# Designing a minibinder against a DUF995 domain-containing protein

The target is a DUF995 domain-containing protein from Burkholderiales.

Target sequence: MVMKTSMLLTAVCVALTMSAATAQARVKPRTVTRVLIQEVGKSDDEDLREGCKTFRVSRNDVARFFLKAYPVPAKIGAHDRYSPCHAKGVVEFSDNTRGHWKISSGGTGTLYWDTGDVVTLFYPGYTWRDPFECTYGLSDQGEC

Starting minibinder: MTKEEFVEKFLKDEELREAHAKQPIFGPLATLDLSNEQIAEIFFEEYPEEAKEFLKNFLEFKKQ

All structures and binding outcomes here were computed, and none was measured.

## The binder's central loop

The first variant, P24K+F26L+L34E, changed three loop residues whose contacts were unknown, since the starting design could not be placed reliably on the target. It scored below the start, which remained the reference. Its own placement was also uncertain, so contacts offered no explanation.

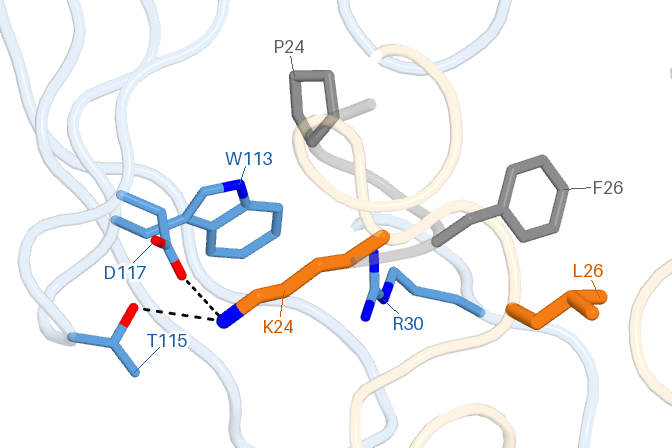
P24K+F26L near target R30, W113, T115 and D117, with the old binder overlaid on the new pose, old side chains gray, new ones orange and target residues blue. Throughout, dashed lines are the polar contacts of just the one model drawn; the text counts only contacts that most of the models share.

K9L+Q23N+L32P altered the first helix and two loop positions, again with no known contacts. Predicted affinity rose sharply, and this variant became the reference. It had a credible pose, with N23 against target P71. Neither L9 nor P32 touched the target consistently, so any contribution from them was probably indirect, perhaps through the binder's shape.

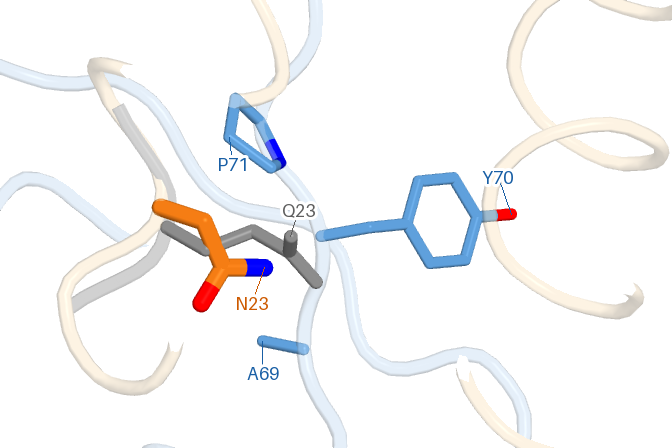
Q23N beside target A69, Y70 and P71.

## The fourth helix and its surroundings

In E37R+Y47R+F61E, the third-helix residue E37 had no stable contact, the loop residue Y47 lay against target P29, and F61 in the fourth helix touched target Y70, V72, I76 and F122. The variant was far superior by the score and replaced the reference. The pose shifted: E61 met target P73 and K75, while binder K22 left target P71 to reach D117 and form a backbone hydrogen bond to W113. R37 made no lasting contact, and R47 sat near the like charge of target K68. The gain may have come from the new seating as a whole.

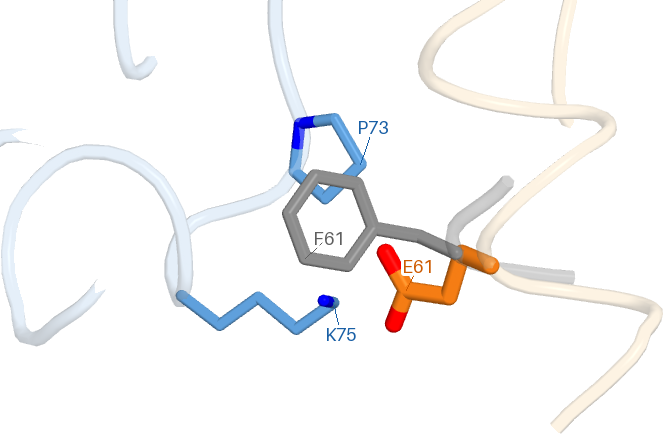
F61E with target P73 and K75, the old binder overlaid on the new pose.

Next came I25L+N57H+F58Y. Binder I25 shared a backbone hydrogen bond with target R30 and nestled against it, F66, L67 and F93. In the fourth helix, N57 touched target V72, and F58 covered P71, V72 and P73. The combination was predicted to be very harmful. L25 kept the old contacts and H57 added some, but Y58 lost target P71 and binder K22 lost target D117. Those losses may have mattered, although the contacts did not clearly explain so large a fall.

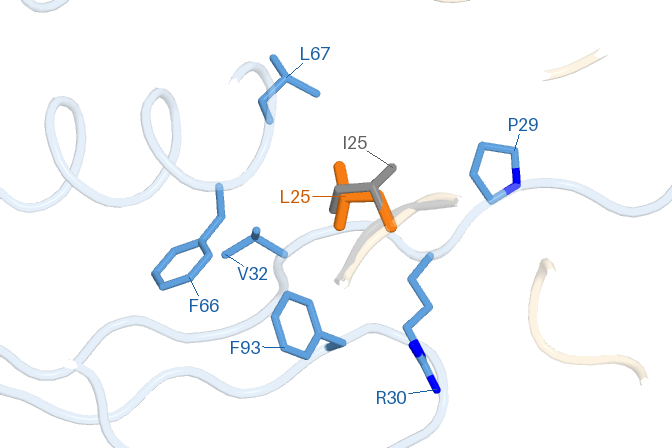
I25L among target P29, R30, V32, F66, L67 and F93.

F26L+F54L+E61N replaced F26, which rested on target P29, F54, which lay across Y70 and P71, and E61, beside P73 and K75. Predicted affinity fell steeply. L26 still reached P29, but L54 lost Y70, N61 only grazed its partners, and binder F58 slipped off P71. The smaller side chains probably covered this surface less well.

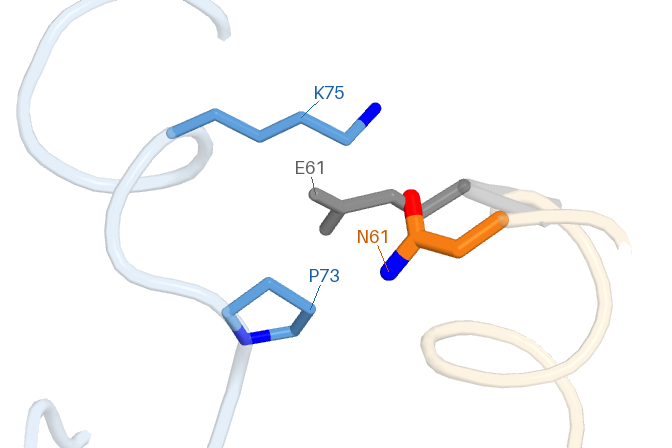
E61N beside target P73 and K75.

## The hydrophobic patch around target W113

K22L+P24V+L34V involved K22, which ended the second helix against target W113, D117 and V119, and L34, which touched target V27. Between them, P24 made a backbone hydrogen bond to target R30 and sat among F66, F93, L111, W113 and L121. The variant scored far below the reference and had no dependable pose. Valine is also nonpolar, but it lacks the ring with which proline may have both fitted the patch and shaped the loop.

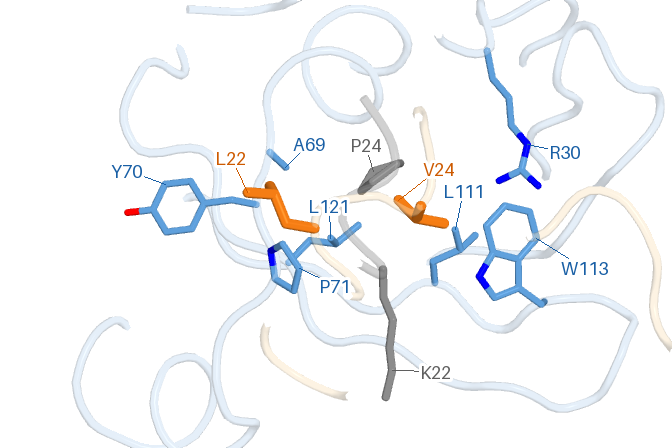
P24V+K22L near target R30, P71, L111, W113 and L121.

K22V+P24M+E61A changed K22 and P24 again, along with the glutamate next to target P73 and K75. It was predicted to bind much worse, and its placement was unreliable. A flexible methionine may have been a poor substitute for the compact proline, though the other edits could also have been responsible.

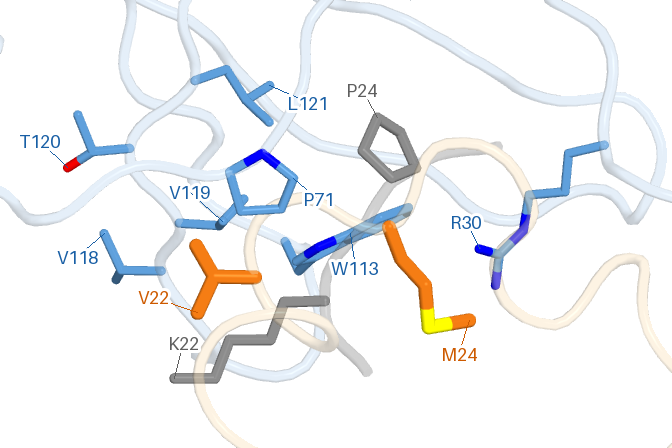
P24M+K22V near target R30, W113, V119 and L121, the variant overlaid on the earlier design's pose.

I25Q+R47Y+F54M edited the isoleucine against target R30, F66, L67 and F93, the arginine near K68, and the phenylalanine on Y70 and P71. It was markedly inferior by the score. Q25 kept the backbone bond to R30 and added hydrogen bonds to the backbone of target L67 and A69, but no longer lay against F66 or F93. M54 lost Y70, Y47 only brushed P29, and binder F26 and F58 lost target P29 and P71, respectively. The new polar bonds apparently did not repay the lost nonpolar contact.

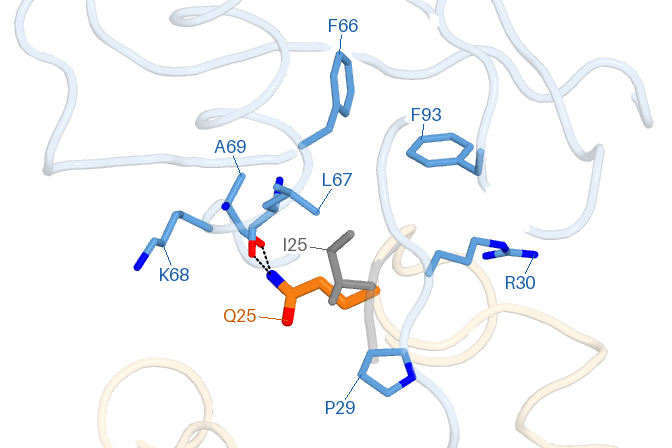
I25Q among target R30, F66, L67, A69 and F93.

P24L+L34F+R47H replaced the proline in the hydrophobic patch, the leucine at target V27 and the arginine near target K68. Predicted affinity dropped far below that of the reference, and no trustworthy pose emerged. A third nonpolar replacement for P24 had thus accompanied a large loss, suggesting that hydrophobicity alone was not enough there.

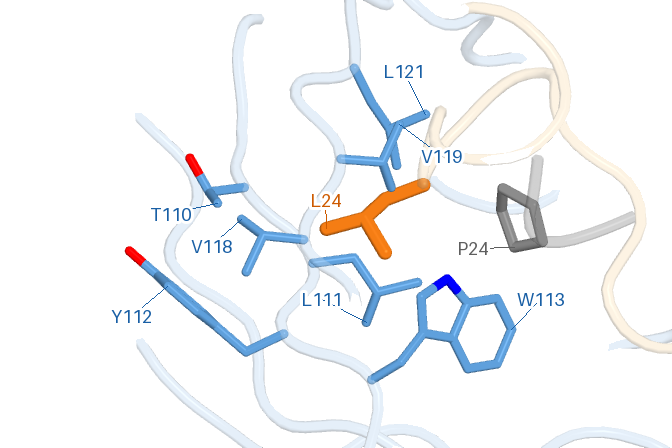
P24L near target L111, W113, V119 and L121, the variant overlaid on the earlier design's pose.

## The contacts at target P29 and Y70

I42A+R47Y+K56E changed I42, a third-helix residue touching target V27, R47, still near target K68, and K56, which had no regular partner. The variant was predicted to bind better and became the reference. The restored Y47 settled on target P29, while A42 and E56 made no persistent contact. Binder N57 gained target Y70, and E61 now touched I76 and formed a salt bridge with R81, despite the nearby negative charge of D80. Binder I25 gave up side-chain contact with target R30 and F93, and E50 left Y70. Exchanging a repulsive charge for a ring against proline plausibly helped, but R47Y had also appeared in a much poorer variant and could not be credited alone.

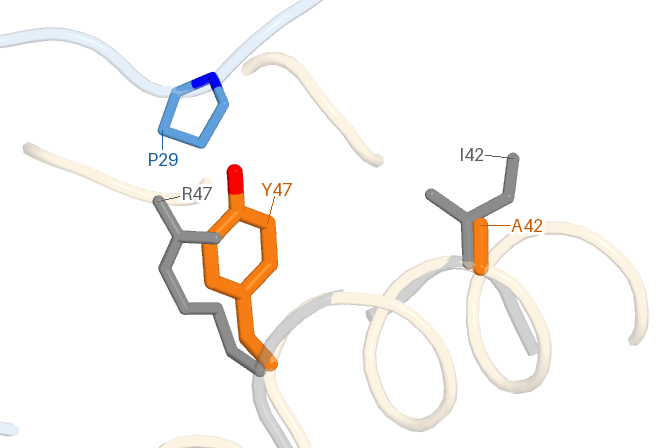
R47Y+I42A with target P29, the old binder overlaid on the new pose.

F54Y+F58M+Q64M altered both phenylalanines over the target stretch from Y70 to P73, plus the terminal Q64, which grazed K75. These edits were predicted to be strongly harmful. The pose moved, leaving Y54 in faint contact with Y70, M58 on Y70 and M64 on R81. Binder K22 lost target W113, D117 and V119. Disturbing the aromatic pair may therefore have unseated a distant part of the interface.

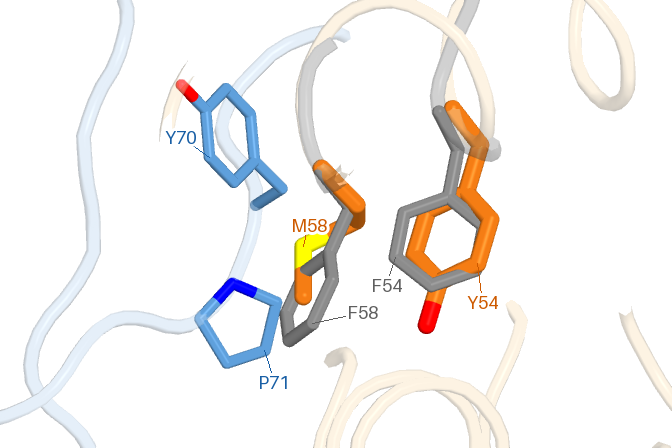
F58M+F54Y with target Y70 and P71, the old binder overlaid on the new pose.

In A19M+N23D+F58M, the second-helix residue A19 had lightly touched target P71 and V119. N23 had met P71 and made a backbone hydrogen bond to R30, and F58 had spanned P71 to P73. The variant scored far below the reference. In a shifted pose, M19 occupied P71 and P73, M58 moved to Y70 and P71, and D23 lacked the bond to R30. Binder K22 lost target W113 and D117, and P24 lost F66. A new salt bridge from binder E53 to target K68 evidently did not compensate.

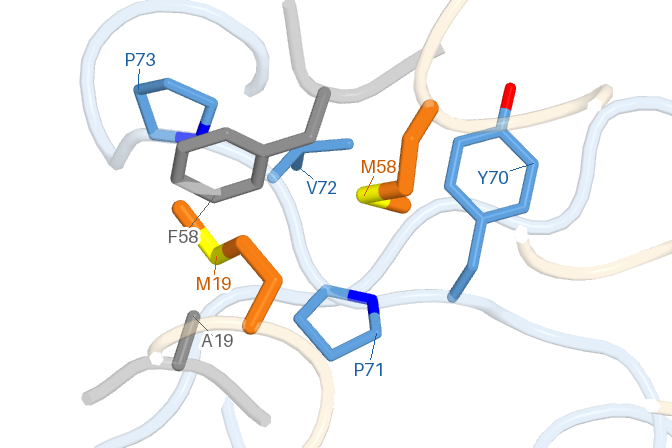
F58M+A19M beside target Y70, P71, V72 and P73.

F26E+P28L+F58I replaced the rings lying on target P29, R30 and P71 to P73, respectively. It was predicted to bind far worse and could not be docked with confidence. Contacts could not settle the cause, but a charged glutamate would be expected to suit the nonpolar face of P29 poorly.

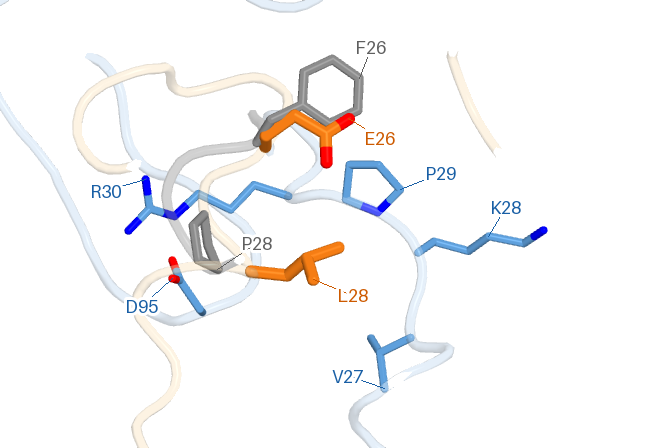
P28L+F26E near target V27, K28, P29, R30 and D95.

## The target's W113 and R81 flanks

K22N+N23H+E61F changed K22 at target W113, D117 and V119, N23 at R30 and P71, and E61 at P73, I76 and R81. Predicted affinity fell substantially. The binder shifted, N22 moved to target P71, and H23 bonded to the backbone of target A69. F61 touched target Y70, V72, P73 and I76 but could form no salt bridge, and binder F54 and F58 both lost P71. The added ring may have favored a seating that served the other residues poorly.

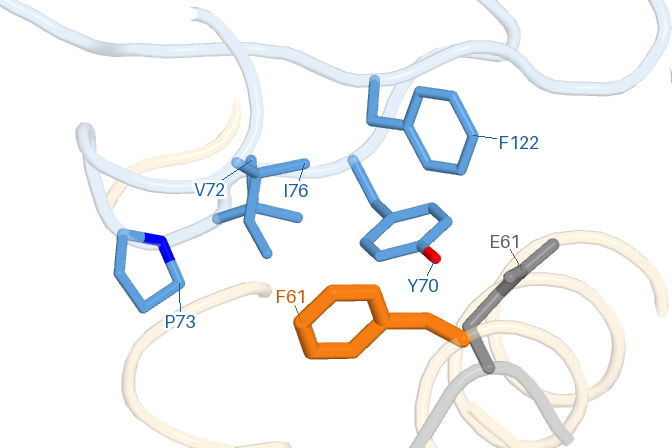
E61F with target Y70, V72, P73, I76 and F122, the old binder overlaid on the new pose.

K22R+F26R+F58I edited the same lysine and the phenylalanines on target P29 and P71 to P73. It was greatly inferior by the score, with no reliable placement. Arginine preserved the charge at position 22, so the loss may have reflected its different shape or the removal of the two aromatic rings.

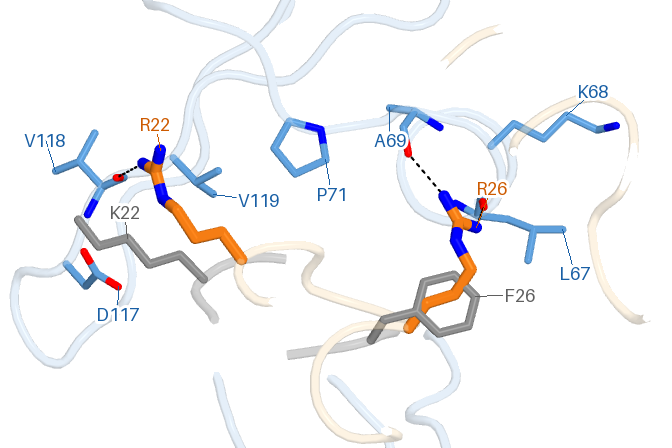
K22R+F26R near target K68, P71, D117 and V119.

K22Q+E53I+E61G removed the charges of K22 beside target D117, E53 against Y70, and E61 at R81. The variant was predicted to bind much worse. The pose changed, with Q22 on target P71, I53 out of regular contact and G61 just skimming Y70. Binder N23 lost its bond to target R30, P24 lost F66, and F54 lost P71. The charged residues may have helped to hold the binder in register, and glycine may also have weakened the helix.

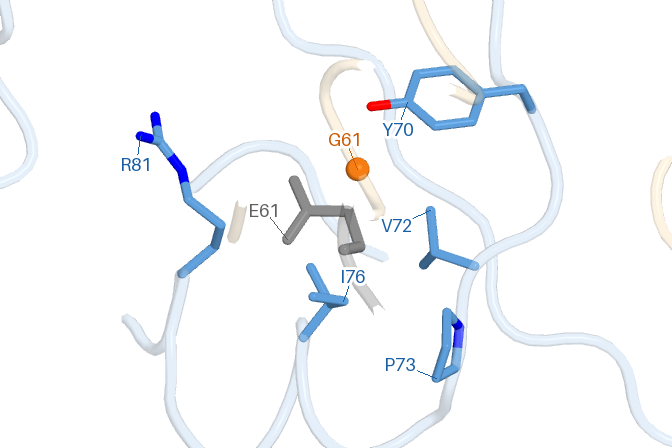
E61G near target Y70, V72, P73, I76 and R81.

## The loop against target F66 and F93

P24R+Y47Q+K62N replaced the proline in the hydrophobic patch, the tyrosine on target P29 and the lysine against target P73. It scored far below the reference, and its pose was uncertain. A long, charged arginine was probably ill suited to the nonpolar site around P24.

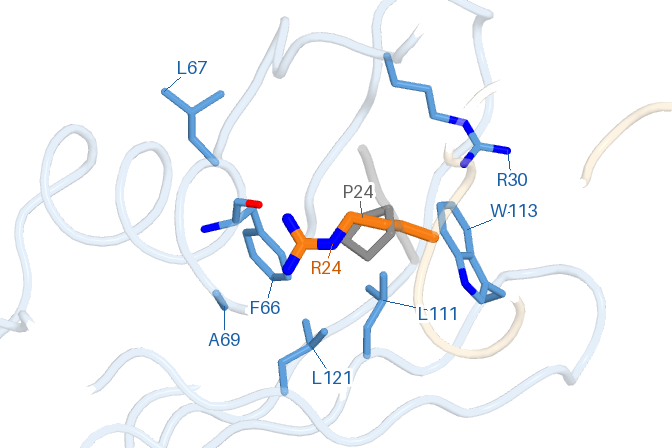
P24R near target R30, F66, L111, W113 and L121, the variant overlaid on the earlier design's pose.

E15L+P24N+F58H changed E15, a second-helix residue that just reached target P73, together with P24 in the patch and F58 over P71 to P73. The edits were predicted to be highly harmful, and no convincing pose was found. Asparagine and histidine may have brought polar groups to surfaces that offered them few partners.

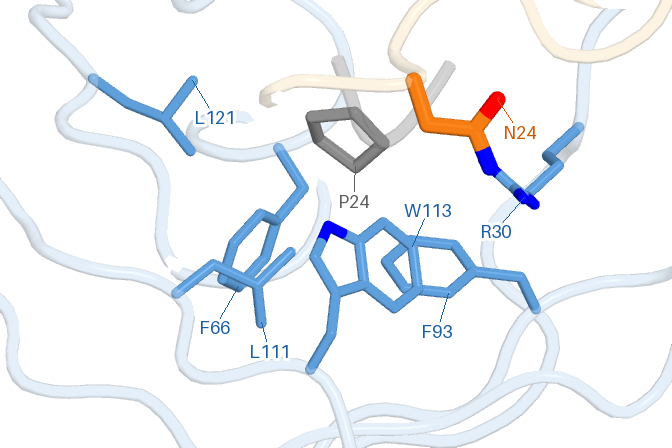
P24N near target R30, F66, F93, L111, W113 and L121, the variant overlaid on the earlier design's pose.

## What the target wants from a binder

The best design was the reference established by I42A+R47Y+K56E. It had a confidently modelled interface and was predicted to bind far better than the start. Overall it carried K9L+Q23N+L32P+E37R+I42A+K56E+F61E, with position 47 back at tyrosine.

Final sequence: MTKEEFVELFLKDEELREAHAKNPIFGPLATPDLSNRQIAEAFFEEYPEEAKEFLENFLEEKKQ

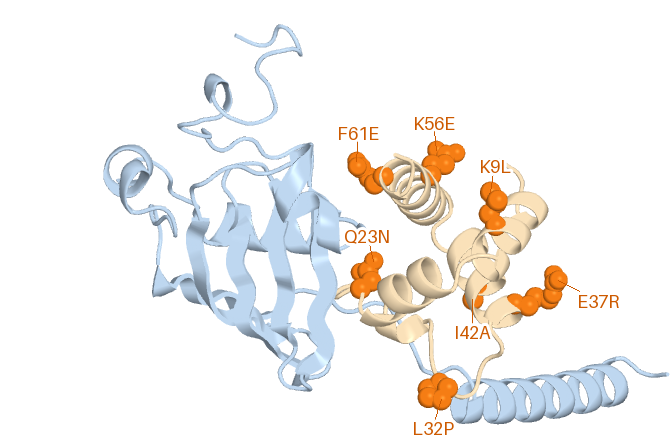
The final complex, with the target pale blue, the binder pale orange and side chains that differ from the start as orange spheres.

Because edits always came in groups, preferences at single positions remain inferences. The predictions favored a loop with proline at 24 against target F66, F93, L111, W113 and L121, and a nonpolar isoleucine at 25 against F66 and L67. Backbone hydrogen bonds from binder N23, P24 and I25 to target R30 secured this loop. Beside it, they favored lysine at 22 for target W113 and D117, proline at 28 for R30, and aromatic residues at 26 and 47 for P29.

On the fourth helix, the predictions favored phenylalanines at 54 and 58 over target Y70 to P73, supported by E53 and N57 at Y70 and K62 at P73, with glutamate at 61 pairing with R81. They argued against replacing P24 or K22, changing either helical phenylalanine, and putting polar side chains on the nonpolar patches. Extra hydrogen bonds or salt bridges were not favored when they came at the expense of these core contacts.